How can a binder grip a surface where greasy side chains lie next to charged ones and exposed loop backbone still needs hydrogen bonds? This site on a DUF3168 domain-containing protein from Jeongeupia poses that problem, with leucines, prolines and aromatic rings bordered by glutamates and an arginine. Covering nonpolar groups is generally favorable, while taking water away from polar ones has a cost unless the binder supplies new partners.

The target sequence is: MIEEQIFTALAPLFEGRVYPLLAPQDTPRPNLVYQVISDTPNTVLAGRTNTHHLRLQLSIWTDDYLSGKQFAKQAIEALEQAGLRPVIQSIVDDLESATRLCRQIVDVSTWCLFKMESLPSGE

The starting design, a 70-residue minibinder, is: SSSDLEEVERLLRSYRIYARLARKGMASKERKREYREFMRRRLEEAMSSLDPEVRREVRRELEEAEEEMQ

Folding the sequences together gives this model.
């Protein structure tokens, strides 16, 4: 499951506060919410590969702007260390006016291995 | 109402993913409890405008995710 690789890479940085799609209300900062925007099997002329291309959106929530930048950098480094080969597509800074919370929105491409012994999650 | 159904489907997808992570020991007891309580409230709110038959199906799926998460 690709979500396992994402969670394993990022959870230590956020003390386990890593969530798919949305986080519980009042989750302490810093926390990370991720969304897999697309998951494309990499098929080449020679046939199947074990590699999938993923587009991820990471929302990194912090109480302060500069720590948000630091956590975004560290999140990318963590994905690199996990072998996910992140390529930054964009980073957008955001300040939610109602809560005054800082958010780094990181759009990143990654590549992951899909093992033959692992079955994809059913849908 | 179509927007409400899409929101419910997104919440359930999130919950199923998190439940699998938690079953594999990736979430602490505290994070699991917080997430479960949040998702129950959020799903009930999101599905309140849906037909009763759809709401029953959503509750069944919610219970399945909770059981998987332990």
């Amino acid at each position: 499951m690709i979500e396992e690789q994402i969670f394993t890479a990022l959870a230590p940085l956020f003390e386990g506060r890593v969530y798919p799609l949305l986080a519980p209300q009042d989750t302490p900062r810093p926390n990370l919410v991720y969304q897999v925007i697309s998951d494309t099997p990499n098929t080449v002329l020679a046939g199947r590969t074990n590699t999938h291309h993923l587009r991820l959106q990471l929302s990194i929530w912090t109480d302060d702007y500069l720590s948000g930048k630091q956590f975004a950098k560290q999140a990318i480094e963590a994905l690199e260390q996990a072998g996910l080969r992140p390529v930054i597509q964009s980073i957008v800074d955001d300040l939610e006016s109602a809560t005054r919370l800082c958010r780094q929105i990181v759009d990143v491409s990654t590549w992951c291995l899909f093992k033959m012994e692992s079955l994809p999650s059913g849908e | 109402s179509s927007s409400d159904l899409e929101e419910v489907e997104r919440l359930l997808r999130s919950y199923r993913i998190y439940a699998r992570l938690a079953r594999k020991g990736m979430a602490s007891k505290e994070r699991k409890r917080e997430y479960r309580e949040f998702m129950r409230r959020r799903l009930e709110e999101a599905m309140s405008s849906l037909d009763p038959e759809v709401r029953r199906e959503v509750r069944r799926e919610l219970e399945e995710a909770e059981e998987e998460m332990q």

The binder meets the site with two helices and the loop between them. Each trial makes one mutation in the running best, which at first is the starting design. All structures and binding effects here are computed, not measured, and may be mistaken.

What does L21H, in the binder's first helix, do? The mutant is predicted to bind worse. Binder L21 rests against target M1, E4 and F7, and histidine keeps E4 and F7 but loses M1. Binder R31 gains a contact with target R17, which does not make up the difference. A polar ring probably suits this largely nonpolar patch less well than leucine does.

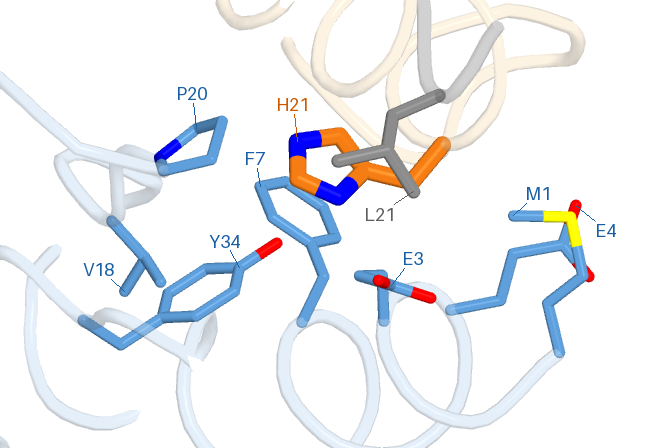
Binder mutation L21H, with the old side chain in gray, the new one in orange, and target residues including M1, E4 and F7 in blue. Here and below, any dashes link polar atoms that lie close in one sampled model; the text follows the consensus of the predictions, so the two can differ.

How does the design fare with Y18N, one turn earlier in that helix? It is predicted to bind far worse. Binder Y18 lies against target Y19 and P20, whereas the asparagine variant cannot be placed on the target with confidence. A likely reason is that a small amide cannot replace the broad face that tyrosine offers to those rings.

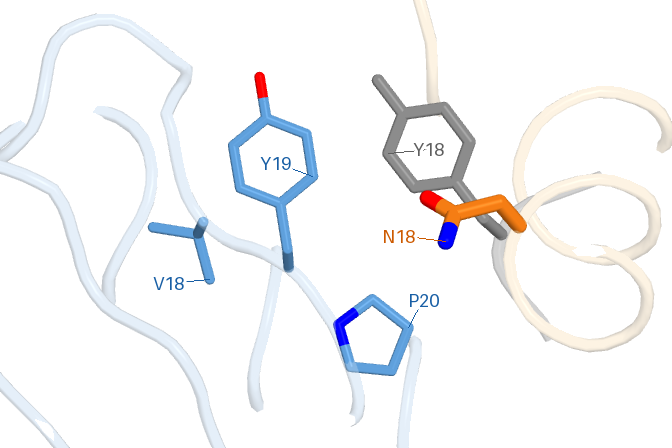
Binder mutation Y18N beside target V18, Y19 and P20.

What follows from R31Y in the binder's second helix? Predicted binding is far worse. Binder R31 sits near target R17, so tyrosine removes a pairing of like charges, yet the modelled complex no longer has a dependable arrangement. The starting contacts do not explain this loss.

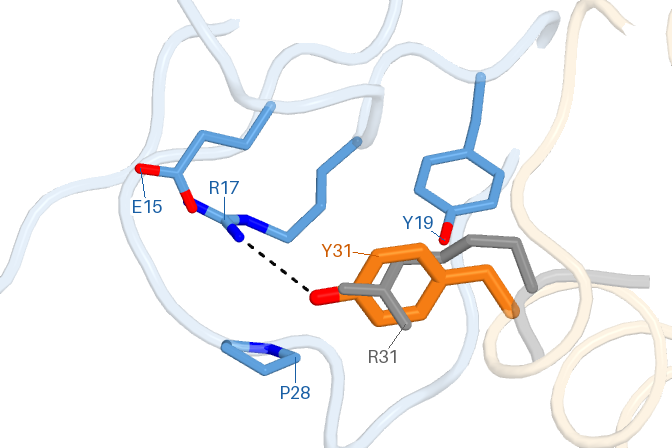
Binder mutation R31Y near target E15, R17 and Y19.

And if the same position takes a negative charge, with R31E? This variant is also predicted to bind far worse. Glutamate could in principle pair with target R17, but no reliable binding mode emerges. Taken with the tyrosine result, this suggests that arginine's reach or hydrogen bonding is worth more here than any repulsion costs.

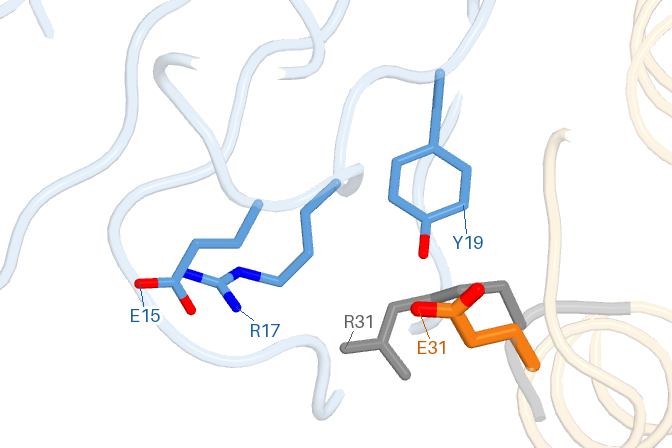
Binder mutation R31E with target E15, R17 and Y19.

What is the effect of L21M in the binder's first helix? The design is predicted to bind worse, and leucine stays. Like histidine, methionine holds on to target E4 and F7 while losing M1. Since methionine is nonpolar too, greasiness alone seems insufficient, and leucine's branched shape may be what fits.

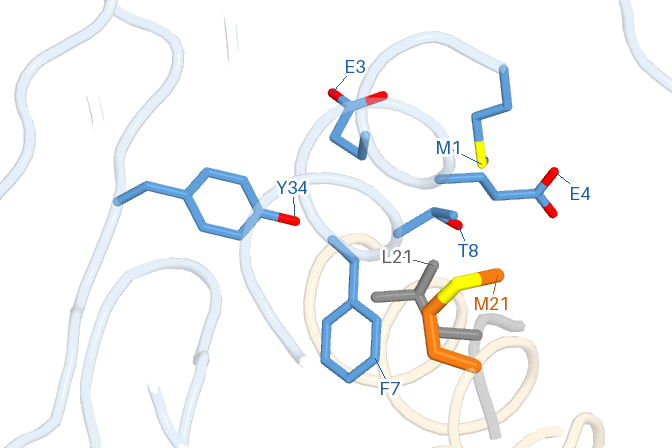
Binder mutation L21M among target M1, E3, E4 and F7.

What happens with S28K, in the binder's connecting loop? It is predicted to bind better and becomes the running best. Serine has no lasting contact with the target, while lysine just grazes target E15. Elsewhere, binder F38 loses its contact with target A23. A longer side chain reaching the edge of the site may help, though so faint a touch is a thin explanation.

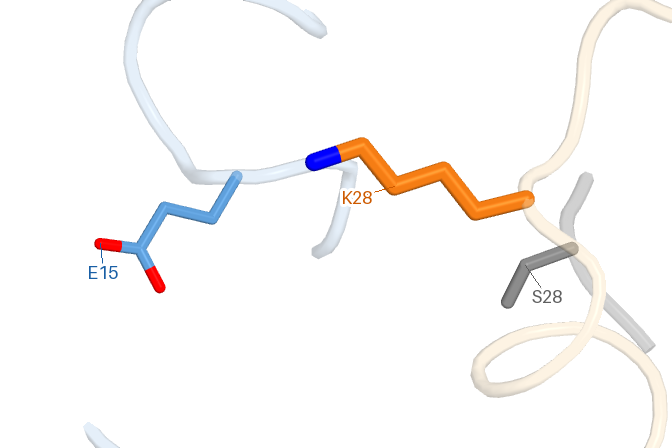
Binder mutation S28K next to target E15.

How does E37R, in the binder's second helix, compare with this running best? It is predicted to bind far worse. Neither glutamate nor arginine stays in touch with the target. Nearby, binder M39 loses a contact with target L22, and binder F38 regains target A23. The charge reversal may shift how the helix sits, but direct contacts do not account for the result.

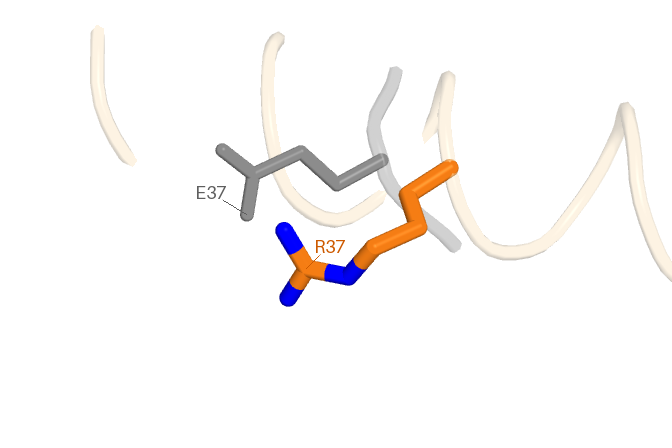
Binder mutation E37R, with no target residue close enough to be drawn.

What does R13P in the binder's first helix bring? The prediction is for far worse binding. Binder R13 leans on target L21, and proline gives that up. Binder L11 and M39 also come away from target L22, and binder S14 trades its hydrogen bond to the target P20 backbone for simple packing, although binder F38 regains target A23. Proline lacks the amide hydrogen that a helix uses, so distortion of the helix could explain such widespread changes.

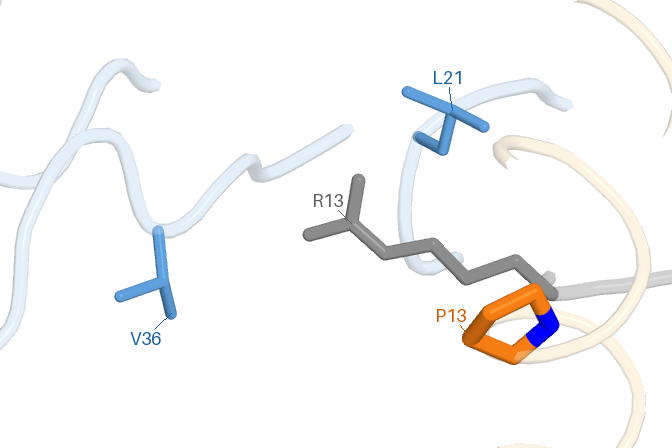
Binder mutation R13P near target L21 and V36.

What comes of Y35A in the binder's second helix? The mutant is predicted to bind far worse. Binder Y35 covers target Y19 and P24, and with alanine the binder's placement becomes uncertain. A methyl group presumably cannot span the space between those two target rings.

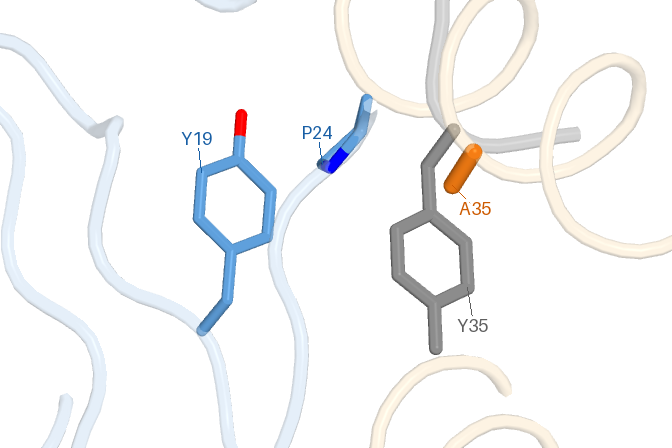
Binder mutation Y35A facing target Y19 and P24.

How does the design respond to S14E in its first helix? It is predicted to bind far worse. Binder S14 hydrogen-bonds to the backbone of target P20 and tucks against target L21, while the glutamate variant yields no trustworthy complex. Charged glutamate cannot donate that hydrogen bond and is probably too large to sit so close to the target's loop.

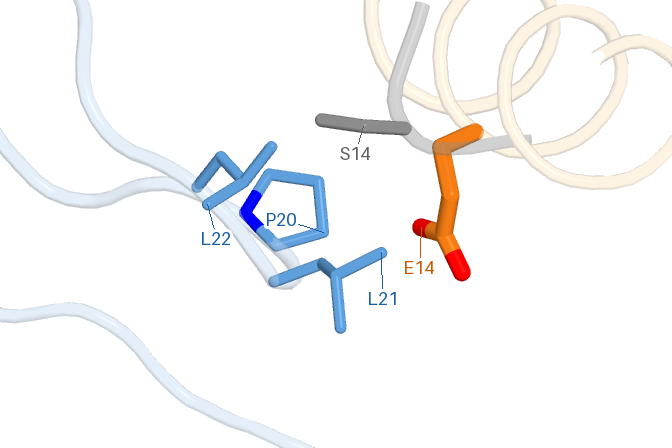
Binder mutation S14E alongside target P20, L21 and L22.

Where does K28L, in the binder's loop, leave the design? Predicted binding is about the same, so the running best keeps lysine. Leucine brushes target E15 and G16, much as lysine brushes E15. Because an uncharged residue does about as well, the earlier gain over serine is unlikely to depend on attraction between opposite charges.

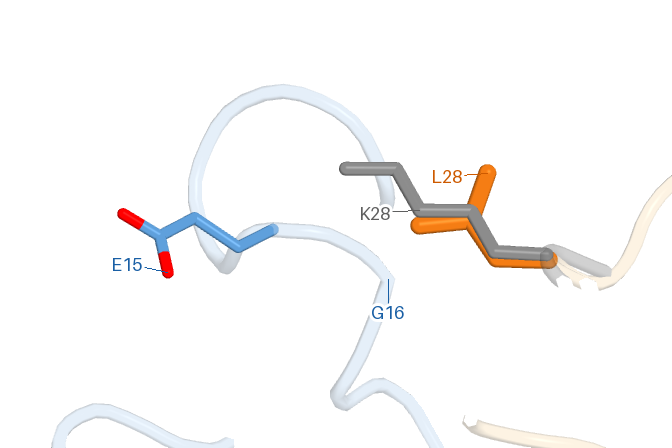
Binder mutation K28L beside target E15 and G16.

What about Y18H in the binder's first helix? This design is predicted to bind far worse. Tyrosine's contacts with target Y19 and P20 give way to a complex with no well-defined arrangement. Histidine is aromatic, but like asparagine it is smaller and more polar than tyrosine, which suggests that the position needs a large, mostly nonpolar ring.

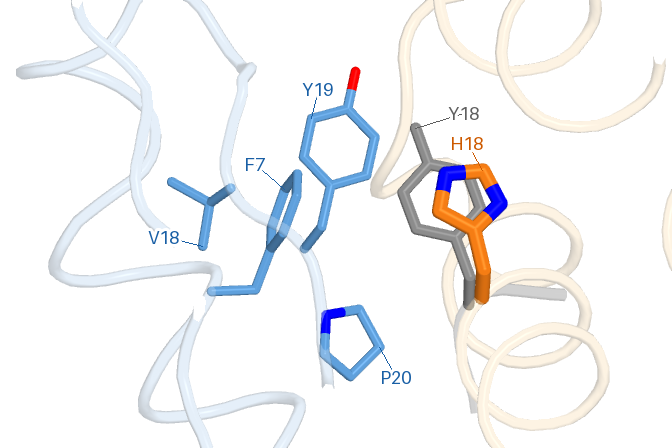
Binder mutation Y18H with target F7, V18, Y19 and P20.

How does L21R in the binder's first helix turn out? It is predicted to bind far worse. In the running best, binder L21 presses on target E4 and F7, and with arginine the binder finds no convincing position. Although target E4 offers an opposite charge, burying a charged group beside target F7 probably costs more than such a pairing could return.

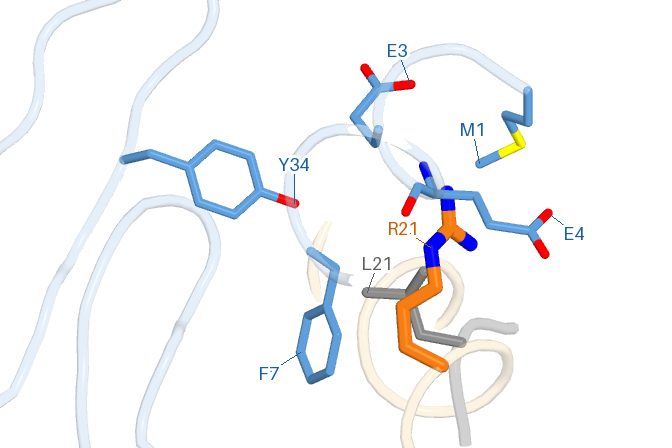
Binder mutation L21R among target M1, E3, E4 and F7.

What does F38E do in the binder's second helix? Predicted binding becomes far worse. Binder F38 lies across target L22, P24 and Q25. Glutamate still meets P24 and Q25 and adds a hydrogen bond to the Q25 backbone, but loses L22. The new bond apparently cannot repay the loss of nonpolar cover and the cost of bringing a charge against this loop.

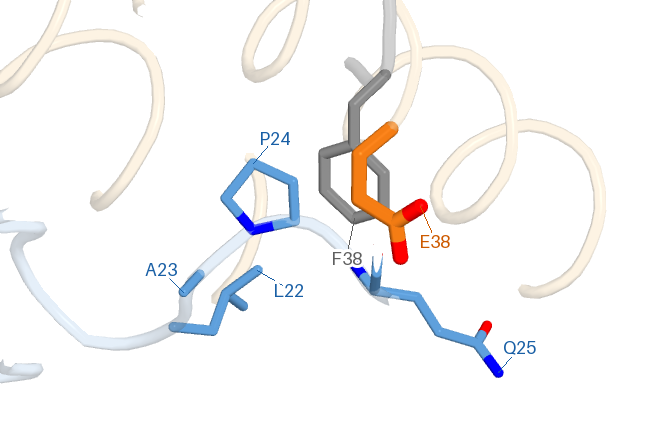
Binder mutation F38E against target L22, A23, P24 and Q25.

What is the outcome of L21K in the binder's first helix? The variant is predicted to bind far worse. Leucine's packing on target E4 and F7 is replaced by a fit too uncertain to interpret. Both positively charged replacements fare worse than histidine or methionine, consistent with a spot that prefers leucine's shape and tolerates a positive charge poorly.

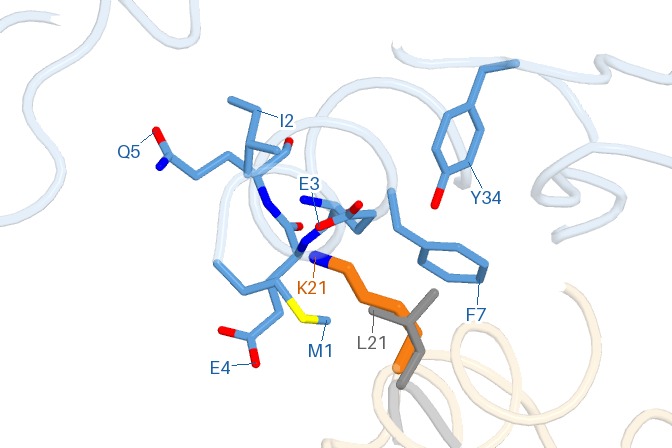
Binder mutation L21K, laid onto the earlier design's pose, near target M1, E3, E4 and F7.

How does R10K, earlier in the binder's first helix, compare? It is predicted to bind about equally well, and arginine is retained. Binder R10 hydrogen-bonds to the backbone of target L21 and touches target L22. Lysine lacks that bond but lies against both leucines. The bond thus seems dispensable, at least when a long side chain still covers this part of the loop.

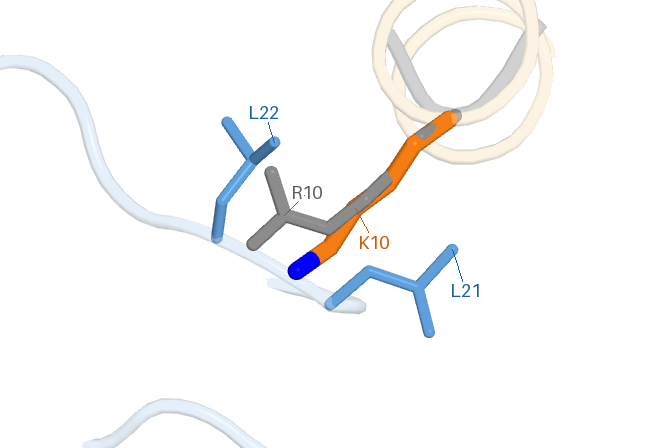
Binder mutation R10K next to target L21 and L22.

What results from M26L in the binder's loop? The mutant is predicted to bind better and takes over as the running best. Methionine and leucine both sit against target E4 and F7, so a change of partners does not explain the gain. Leucine may fill the space more snugly, or give up less flexibility on binding.

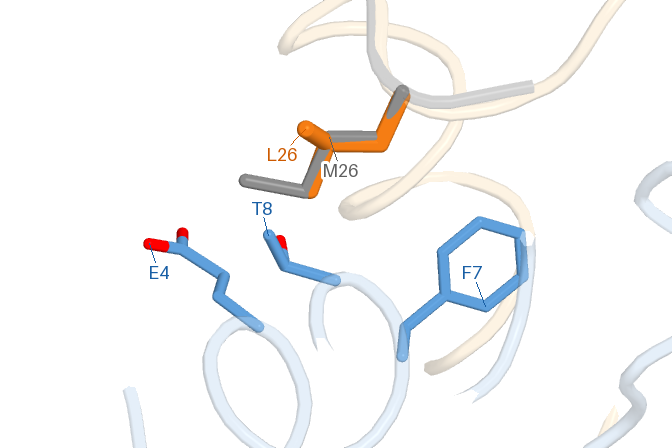
Binder mutation M26L beside target E4, F7 and T8.

What happens with E34A in the binder's second helix? It is predicted to bind far worse, so glutamate stays. Binder E34 only skims target Y19, and alanine makes no persistent contact. That small difference hardly explains so large an effect. The glutamate might help to position neighboring binder side chains, but this is conjecture.

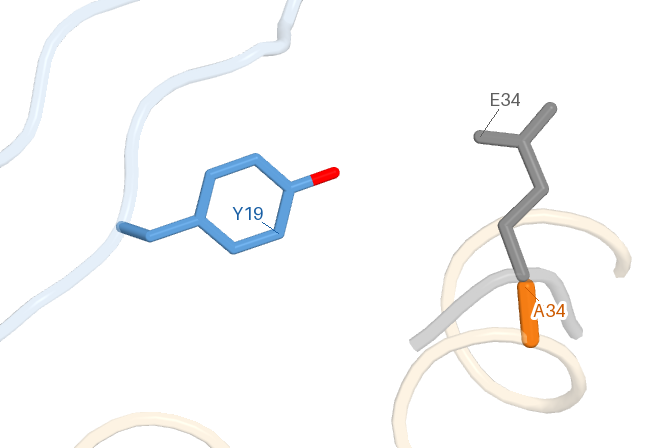
Binder mutation E34A near target Y19.

The best design overall carries S28K and M26L and is predicted to bind far better than the starting design, with a confidently modelled interface.

Its sequence is: SSSDLEEVERLLRSYRIYARLARKGLAKKERKREYREFMRRRLEEAMSSLDPEVRREVRRELEEAEEEMQ

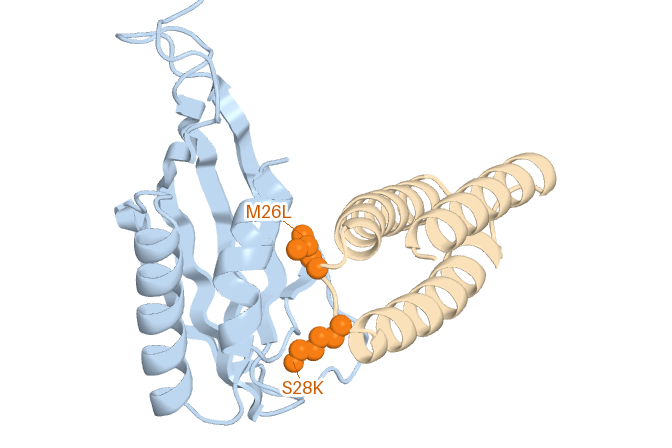
The whole final complex, with the target in pale blue, the binder in pale orange, and the changed binder side chains L26 and K28 as orange spheres.

What, then, does this target want from a binder? The predictions favor close nonpolar packing in two regions. At the target helix bearing E4 and F7, they favor leucine at binder positions 21 and 26, in both cases over methionine, while binder K24 forms a salt bridge with target E4 that no trial tests. Along target Y19 to Q25, they favor large aromatic side chains at binder Y18, Y35 and F38, with binder L11 and M39 also covering target L22.

Among the polar positions, the predictions favor a small hydrogen-bond donor at binder 14 and arginine at binder 31. In the final model, that arginine hydrogen-bonds to the backbone of target E15 and lies against target G16 and R17 despite the like charge. Other binder positions allow a choice, with arginine or lysine at 10 and lysine or leucine at 28.

The predictions argue against putting a charge at binder 14, 21 or 38, shrinking the rings at binder 18 or 35, and placing proline at binder 13 in the first helix. They also favor keeping binder E34 and E37, even though these glutamates have little or no direct contact with the target.